Designing a minibinder against a fungal CutC homolog

The target was a homolog of the copper homeostasis protein CutC from Sordariomycetidae, possibly a single domain of it. The binder was a miniprotein of 94 residues.

Target sequence: MPQHKLEIPIFSPAAAKDAASLGAHRIELNAAGSYPVGGLTPSLSELSALLAQLGQQSPRIPIRIMIRPRGAPGAPGQPDFIYSAPELASMRDAIAGFKASGLLDAGRGDGFVFGALLHRTADGHGAVAVDVPSNSDLVTLARPFPDLPDFS

Starting binder sequence: MLDLEEILRLLDKMVNSDPEKAEEYREEIVKIIAKQFGLDPDDVVPELGPFPDDDEPQLYLVIRPKDSDDPDDILIVIRFDPTDGTLTIYFPAN

Predicted complex (target, then binder):
């Protein structure tokens, strides 16, 4: 039996109520104003504002938080989704911060969206591949919250 | 509330039809979307965007104002990911 889902990414917490009215099965929250660069990590205050827009509905639509420290387009030596160690650390800190806030509910399906790539060769200009160790660490850190890949 | 099943049905027919018939299905999708958002279907045009890279094949439909010359002037983007069955709708101006 096919199960199709409607996901609506939003780039303003104020859009959350409209997304719910459209019948979204899941809302992805991005930093305000970040659509032109493909979505960036929102603030905790933006998550709070989104939840205020949705109110006390039961069941509440699951929320996915974008975890993306740098947007599109990439630059030479810093292509999209290929992150430095400080950028990976900022992703870990963001996940930990959202978890510590107490605003997310894993039982409702709240969670994250993230993904990291690397170059297959050390020259920094070869083909890209999934950064399995980095993504595995982020997935482990995100538990018990589900995650989704974030590749454009 | 969007009729997700009807939009998905029309997308499937559009992909599997000859160009003339596919255009008719695109116009039906536009009418559903325009009605939901208070847009006049005669003031907007659909455009099939480029497919994503080879790693994530997706159906990609862009709805633009009819009389705009700005390629970044996009009202609605519809993306279907056949690997997990997710329909994603973006509102770039929001």
């Amino acid at each position: 039996m096919p199960q199709h889902k409607l996901e609506i990414p939003i780039f303003s917490p104020a859009a959350a109520k409209d997304a719910a009215s459209l019948g979204a099965h899941r809302i992805e929250l991005n930093a305000a104003g970040s659509y032109p660069v493909g979505g960036l990590t929102p603030s905790l205050s933006e998550l709070s504002a989104l939840l205020a827009q949705l109110g006390q509905q039961s069941p509440r639509i699951p929320i996915r938080i974008m975890i993306r420290p740098r947007g599109a387009p990439g630059a030479p030596g810093q292509p999209d989704f290929i992150y430095s160690a400080p950028e990976l650390a900022s992703m870990r800190d963001a996940i930990a911060g959202f978890k510590a806030s107490g605003l997310l509910d894993a039982g409702r399906g709240d969670g994250f969206v993230f993904g990291a790539l690397l170059h297959r060769t050390a020259d920094g200009h070869g083909a890209v591949a999934v950064d399995v160790p980095s993504n595995s660490d982020l997935v482990t850190l995100a538990r018990p919250f589900p995650d989704l890949p974030d590749f454009s | 509330m969007l009729d997700l099943e009807e939009i998905l049905r029309l997308l499937d027919k559009m992909v599997n039809s000859d160009p003339e018939k596919a255009e008719e299905y695109r116009e039906e999708i536009v009418k559903i979307i325009a009605k939901q958002f208070g847009l006049d279907p005669d003031d907007v045009v659909p455009e099939l965007g480029p497919f994503p890279d080879d790693d994530e094949p997706q159906l990609y439909l862009v709805i633009r104002p009819k009389d705009s010359d700005d390629p970044d002037d996009i009202l609605i983007v519809i993306r279907f990911d056949p690997t997990d069955g997710t329909l994603t709708i973006y509102f770039p101006a929001n």

The site comprised the target's strand from Lys5 to Ile10, the helix carrying Ala15 to Leu22, and nearby loop residues such as His4 and Tyr35. The starting binder, which served as the first lead, paired its fourth strand with that target strand, while its N-terminus and second helix met target Leu22. All structures and binding outcomes here came from computational prediction, and none was measured in an assay.

The first design combined Met1Trp + Ile89Ala. Binder Met1 had rested on target Gly23, while Ile89 had packed against target Leu6 and made a backbone hydrogen bond to Glu7. For this variant, the predicted strength of binding shrank sharply. No reliable bound arrangement emerged. Alanine may have left a hollow beside target Leu6, though the bulky tryptophan could also have been responsible.

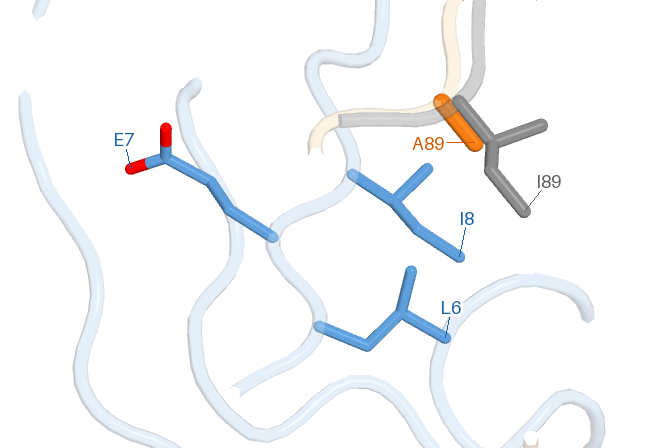
Ile89Ala beside target Leu6, Glu7 and Ile8, with the old side chain gray, the new one orange and target residues blue. Each close-up shows one of several predicted models, with close polar atoms joined by dashes; the description keeps to bonds found in a majority of the models.

Phe80Ile changed a residue in the binder's third strand that had packed on target His4. Carrying it, the binder was impaired in predicted binding relative to the current lead. The complex could not be modelled with confidence, so one could only infer that the flat ring suited the histidine, or the binder's own core, better than a branched side chain.

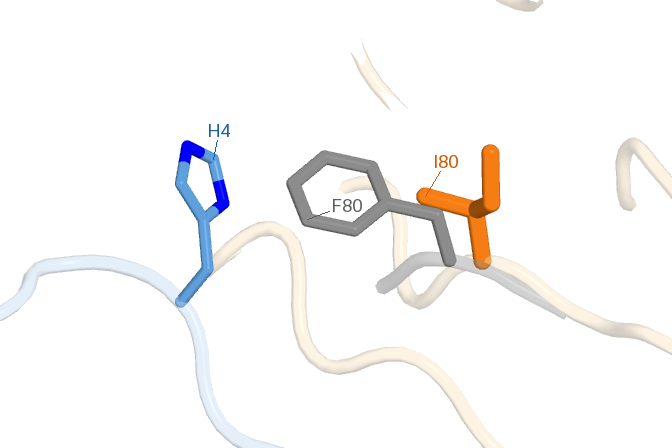
Phe80Ile beside target His4.

Met1Pro replaced the terminal residue lying on target Gly23. Basically, it pushed predicted binding nowhere. Proline only grazed target Ser21, Leu22 and Gly23, suggesting that the methionine had contributed little.

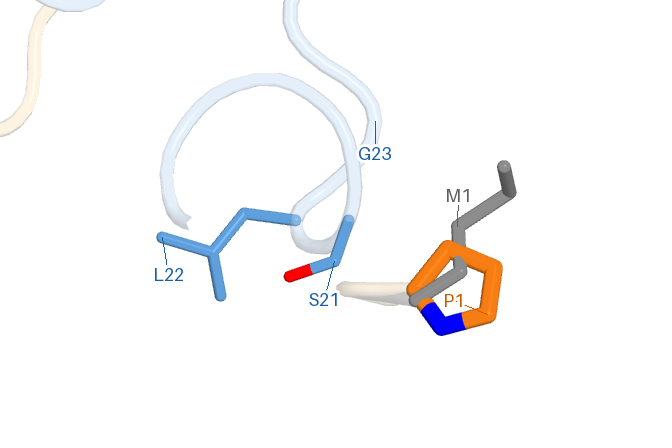
Met1Pro beside target Ser21, Leu22 and Gly23.

Next came Met1Gly + Glu56Asp + Tyr90His + Pro92Val. Met1 had touched target Gly23, Tyr90 had packed on target Pro9 and Tyr35, and Pro92 on Tyr35, whereas Glu56 had no lasting contact. For this variant, predicted binding weakened greatly. Its placement on the target was uncertain. Altering both partners of target Tyr35 was a plausible cause, but no mutation was isolated.

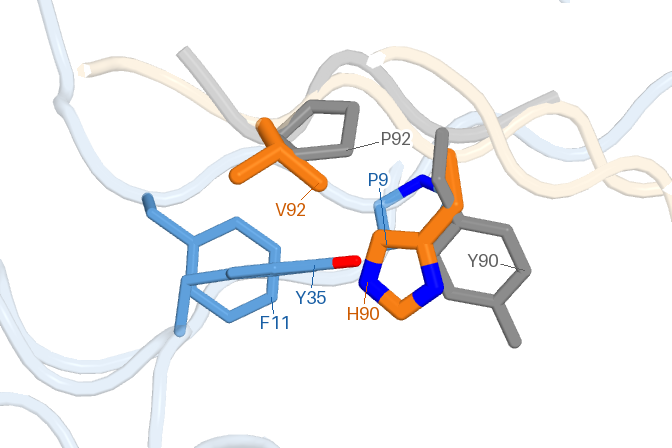
Tyr90His + Pro92Val beside target Pro9, Phe11 and Tyr35.

Gln36Arg + Glu56Pro + Leu87Phe + Pro92Gln followed. Gln36 had touched target Leu22, Pro92 had touched target Tyr35, and Glu56 had no steady partner. Leu87 had packed on target Leu6 and paired its backbone with Lys5 and Glu7. With these mutations, the binder was predicted to bind less well than the current lead. Again no dependable complex emerged. A larger ring might have disturbed the paired strands, although any of the four changes could have mattered.

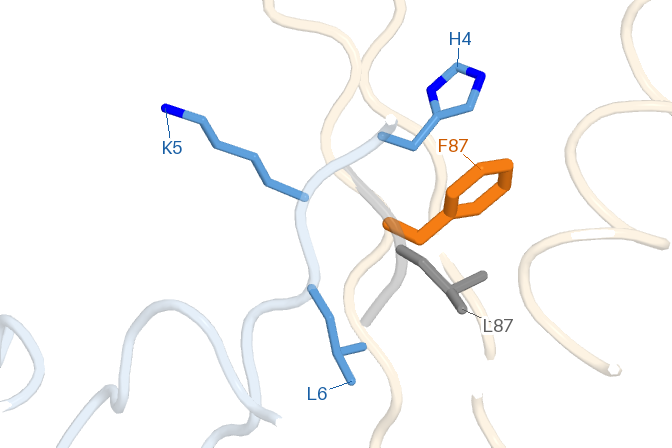
Leu87Phe beside target His4, Lys5 and Leu6.

In Leu2Ile + Glu56Asp, the original Leu2 had packed on target Leu22 and hydrogen-bonded to its backbone, while Glu56 had sat outside the interface. Basically, the pair pushed predicted binding far upward, and this design became the current lead. Ile2 kept those contacts and also reached target Leu6, while Asp56 made no steady contact. Isoleucine branches closer to the backbone than leucine, which may have let it bridge the target's strand and helix. An indirect contribution from Asp56 remained possible.

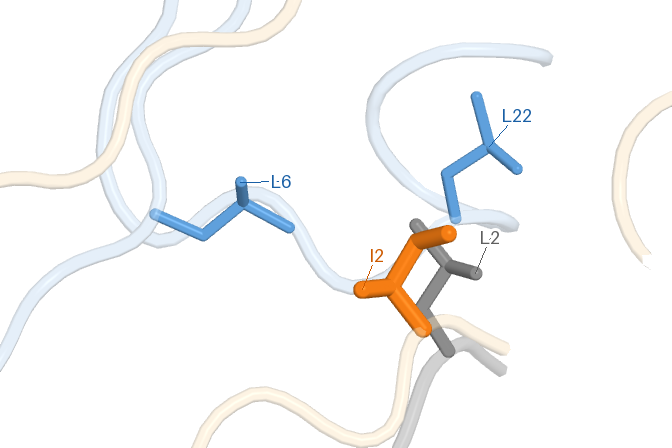
Leu2Ile beside target Leu6 and Leu22.

Glu5Ala + Tyr90Gln altered binder Glu5, which had brushed target His4, and Tyr90, which had covered target Pro9 and Tyr35. For this variant, the predicted strength of binding fell. Ala5 had no steady contact, and Gln90 kept Pro9 but lost Tyr35, although binder Phe80 now packed on target His4. Aromatic rings stack well against proline and against each other, so losing the ring was a likely cost.

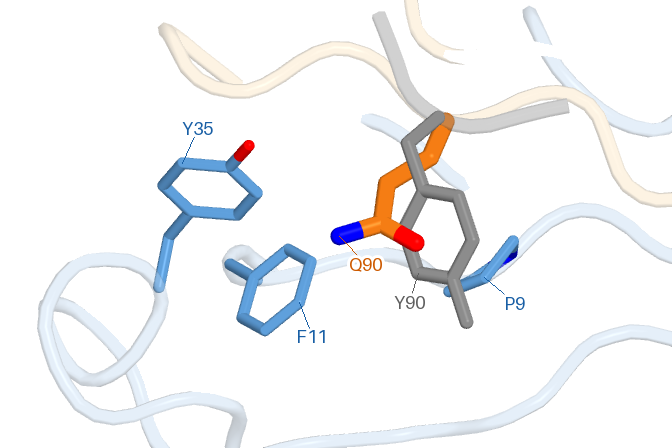
Tyr90Gln beside target Pro9, Phe11 and Tyr35.

Glu5Met + Thr88Ser + Tyr90Leu + Ala93His revisited those positions and added Thr88, which had packed on target Pro9, and Ala93, which had no steady partner. Carrying these, the binder fell below the current lead in predicted binding. Met5 packed on target His4 and the Gly85 backbone bonded to it, but Ser88 only skimmed target Glu7 and Pro9, and His93 found no partner. Leu90, like glutamine, missed target Tyr35. Hydrophobicity alone apparently could not replace tyrosine, though the smaller Ser88 may have shared the blame.

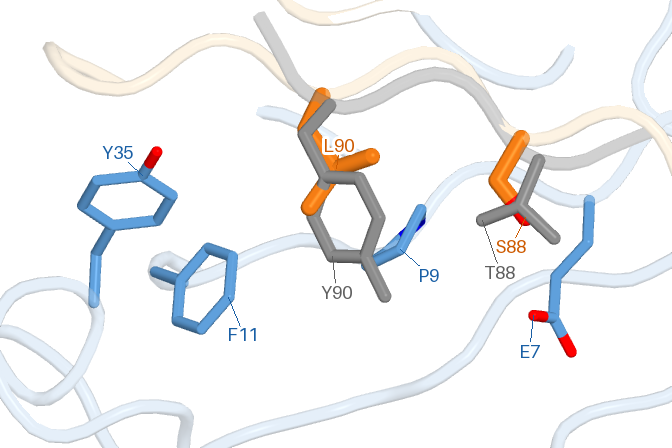
Tyr90Leu + Thr88Ser beside target Glu7, Pro9, Phe11 and Tyr35.

In Asp54Asn + Tyr60Arg + Gly85Asn + Ala93Gly, only Gly85 had held a steady contact, a backbone hydrogen bond to target Lys5. Basically, the set pushed predicted binding downward. Asn85 kept that bond and packed on target His4, as did binder Glu5, while Arg60 brushed target Ser152. These contacts did not explain the decline, which may have arisen within the binder's own fold.

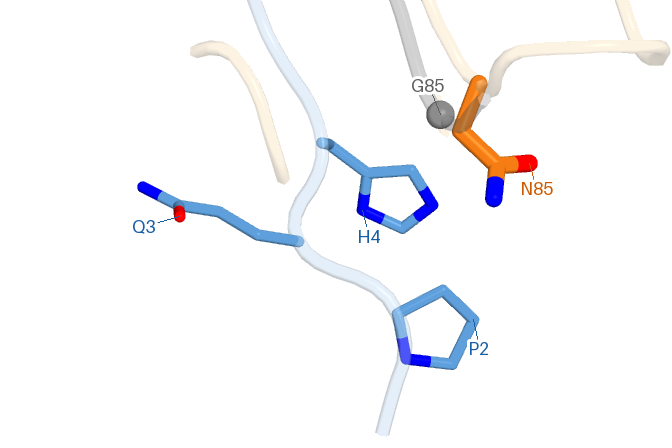
Gly85Asn beside target Pro2, Gln3 and His4.

Gly85Pro changed that same partner of target Lys5, this time alone. For this variant, the predicted strength of binding dropped steeply. The backbone bond survived, but binder Ile2 lost target Leu6. In this sequence context, replacing flexible glycine with rigid proline may have shifted how the binder sat.

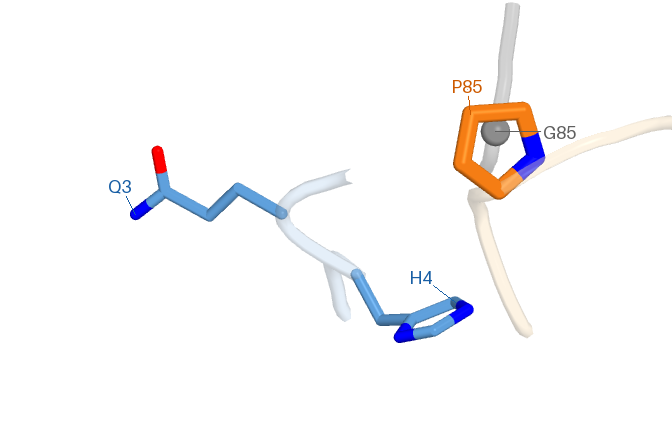
Gly85Pro beside target Gln3 and His4.

Gln36Asn + Gln58Trp changed Gln36, which had packed on target Leu22, and Gln58, which had just reached target Ser152. Carrying both, the binder was essentially unchanged in predicted binding, and the current lead stayed. The shorter Asn36 nearly let go of Leu22, while Trp58 settled on Ser152. Either the effects cancelled or neither mattered much.

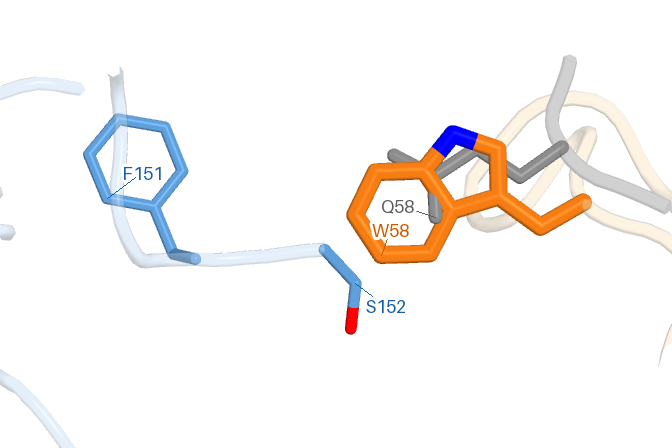
Gln58Trp beside target Phe151 and Ser152.

Leu87Phe then appeared alone, at the residue whose backbone had paired with target Lys5 and Glu7. Basically, it pushed predicted binding far downward. The pairing persisted and Phe87 packed on target His4. Elsewhere, binder Leu4 reached target Leu22, Asp12 bonded to target His4, and Arg79 formed a salt bridge with target Glu7. However, Met1 lost target Gly23, and Ile2 lost both target Leu6 and its backbone bond to Leu22. The larger ring probably displaced the binder's N-terminus, a loss the new contacts did not repay.

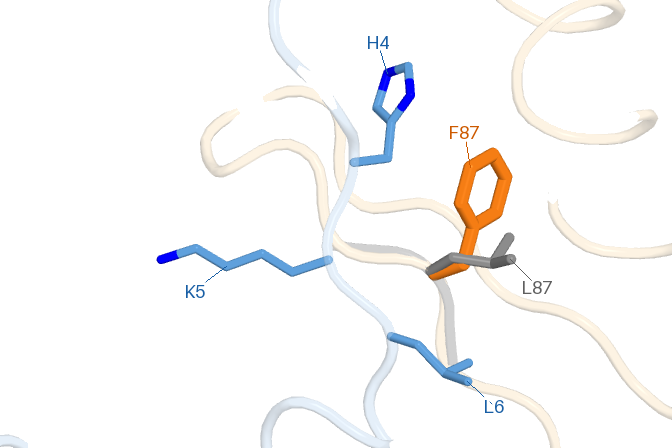
Leu87Phe beside target His4, Lys5 and Leu6.

Met1Gly + Gly85Pro + Thr86Leu + Phe91Leu came next. Met1 had rested on target Gly23, Gly85 had bonded to target Lys5, Thr86 had grazed target Lys5, Glu7 and Arg26, and Phe91 had packed on target Ile8 and Leu22. For this variant, the predicted strength of binding grew, making it the current lead.

Gly1 made a backbone hydrogen bond to target Ser21, Pro85 kept the bond to Lys5, and Leu86 packed on target Lys5, Glu7 and Phe151. Leu91 nestled among target Ile8, Ile10, Ala15, Asp18, Ala19 and Leu22, and its backbone bonded to Pro9. Binder Gln36, Tyr90 and Asn94 gained target Ser21, Phe11 and Gly33, respectively. Leucine plausibly fitted the groove between strand and helix better than a rigid ring, extending the strand pairing, but no mutation could be credited individually. Gly85Pro, costly alone, was evidently tolerated in this company.

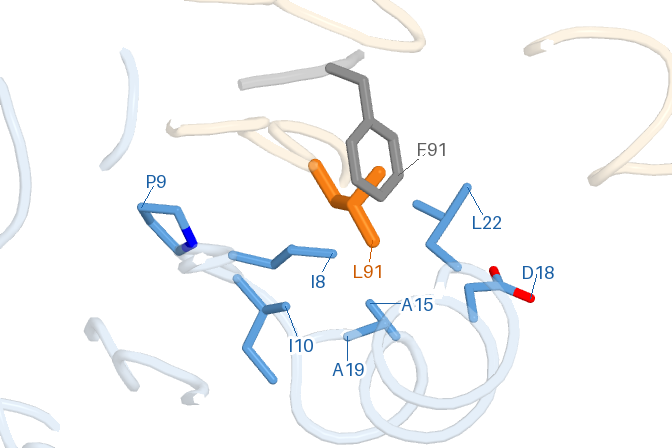
Phe91Leu beside target Ile8, Pro9, Ile10, Ala15, Asp18, Ala19 and Leu22.

Phe37Leu changed a residue of the binder's second helix that had packed on target Asp18 and Leu22. Carrying it, the binder was improved in predicted binding and became the current lead. Leu37 kept the same partners, and neighboring Gln36 gained a hydrogen bond from its backbone to target Ser21. The smaller side chain probably let the two helices settle more snugly.

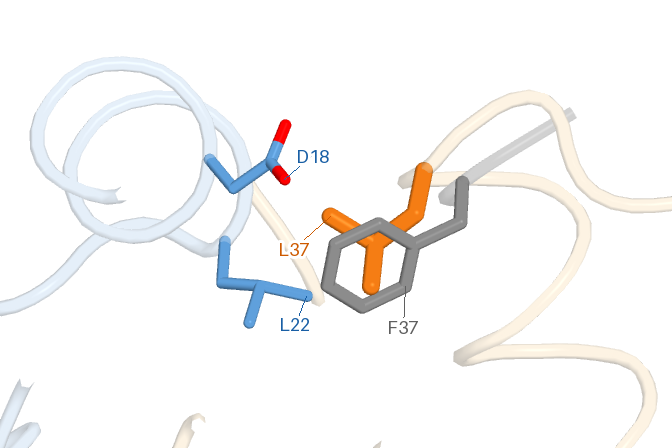
Phe37Leu beside target Asp18 and Leu22.

In Gly1Pro + Asp81Tyr + Pro85Asn + Thr88Val, Gly1 had bonded to target Ser21, Pro85 had bonded to target Lys5, Thr88 had packed on target Pro9, and Asp81 had no steady partner. Basically, the set left predicted binding where it was, and it was not carried forward. Pro1 lost the Ser21 bond and Leu86 lost target Glu7, while Asn85 and Phe80 picked up target His4. Tyr81 stayed out of contact, and Val88, shaped much like threonine, kept Pro9. Small gains and losses may have balanced.

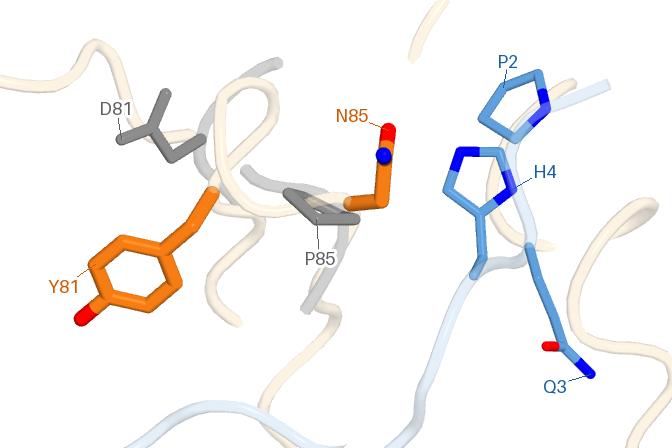
Pro85Asn + Asp81Tyr, shown with target Pro2, Gln3 and His4.

The best design overall was therefore the one completed by Phe37Leu, carrying Met1Gly + Leu2Ile + Phe37Leu + Glu56Asp + Gly85Pro + Thr86Leu + Phe91Leu. Its interface was confidently modelled, and its predicted binding far exceeded that of the start.

Final binder sequence: GIDLEEILRLLDKMVNSDPEKAEEYREEIVKIIAKQLGLDPDDVVPELGPFPDDDDPQLYLVIRPKDSDDPDDILIVIRFDPTDPLLTIYLPAN

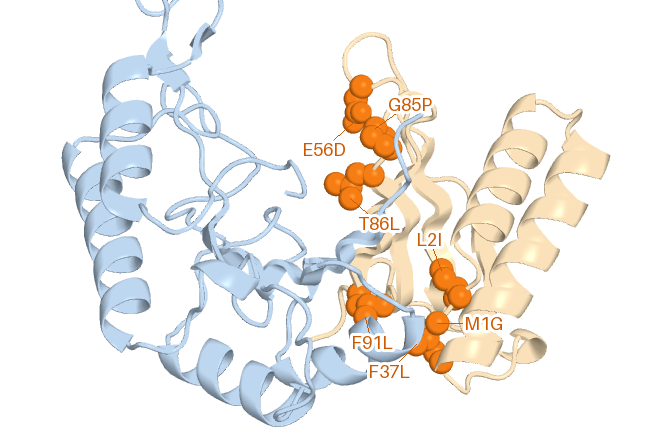
The whole final complex, with the target pale blue, the binder pale orange and side chains differing from the start as orange spheres.

The predictions favored a binder whose positions 85, 87, 89 and 91 paired their backbone with target Lys5, Glu7 and Pro9, backed by medium-sized aliphatic side chains. These were Ile2, Leu87 and Ile89 around target Leu6, Leu91 in the groove between strand and helix, Leu37 against target Leu22, and Leu86 toward target Phe151. Aromatic residues were preferred at binder position 90, over target Pro9 and Tyr35, and at position 80, near target His4. Binder Gln36 supplied hydrogen bonds to target Ser21, and position 1 accepted glycine or proline.

The predictions disfavored phenylalanine at binder position 87, isoleucine at 80, and proline at 85 without accompanying changes. Designs that shrank Ile89 or replaced Tyr90 or Pro92 also lost predicted binding, though always alongside other mutations. Around the target's strand and helix, a close fit appeared to count for more than bulk.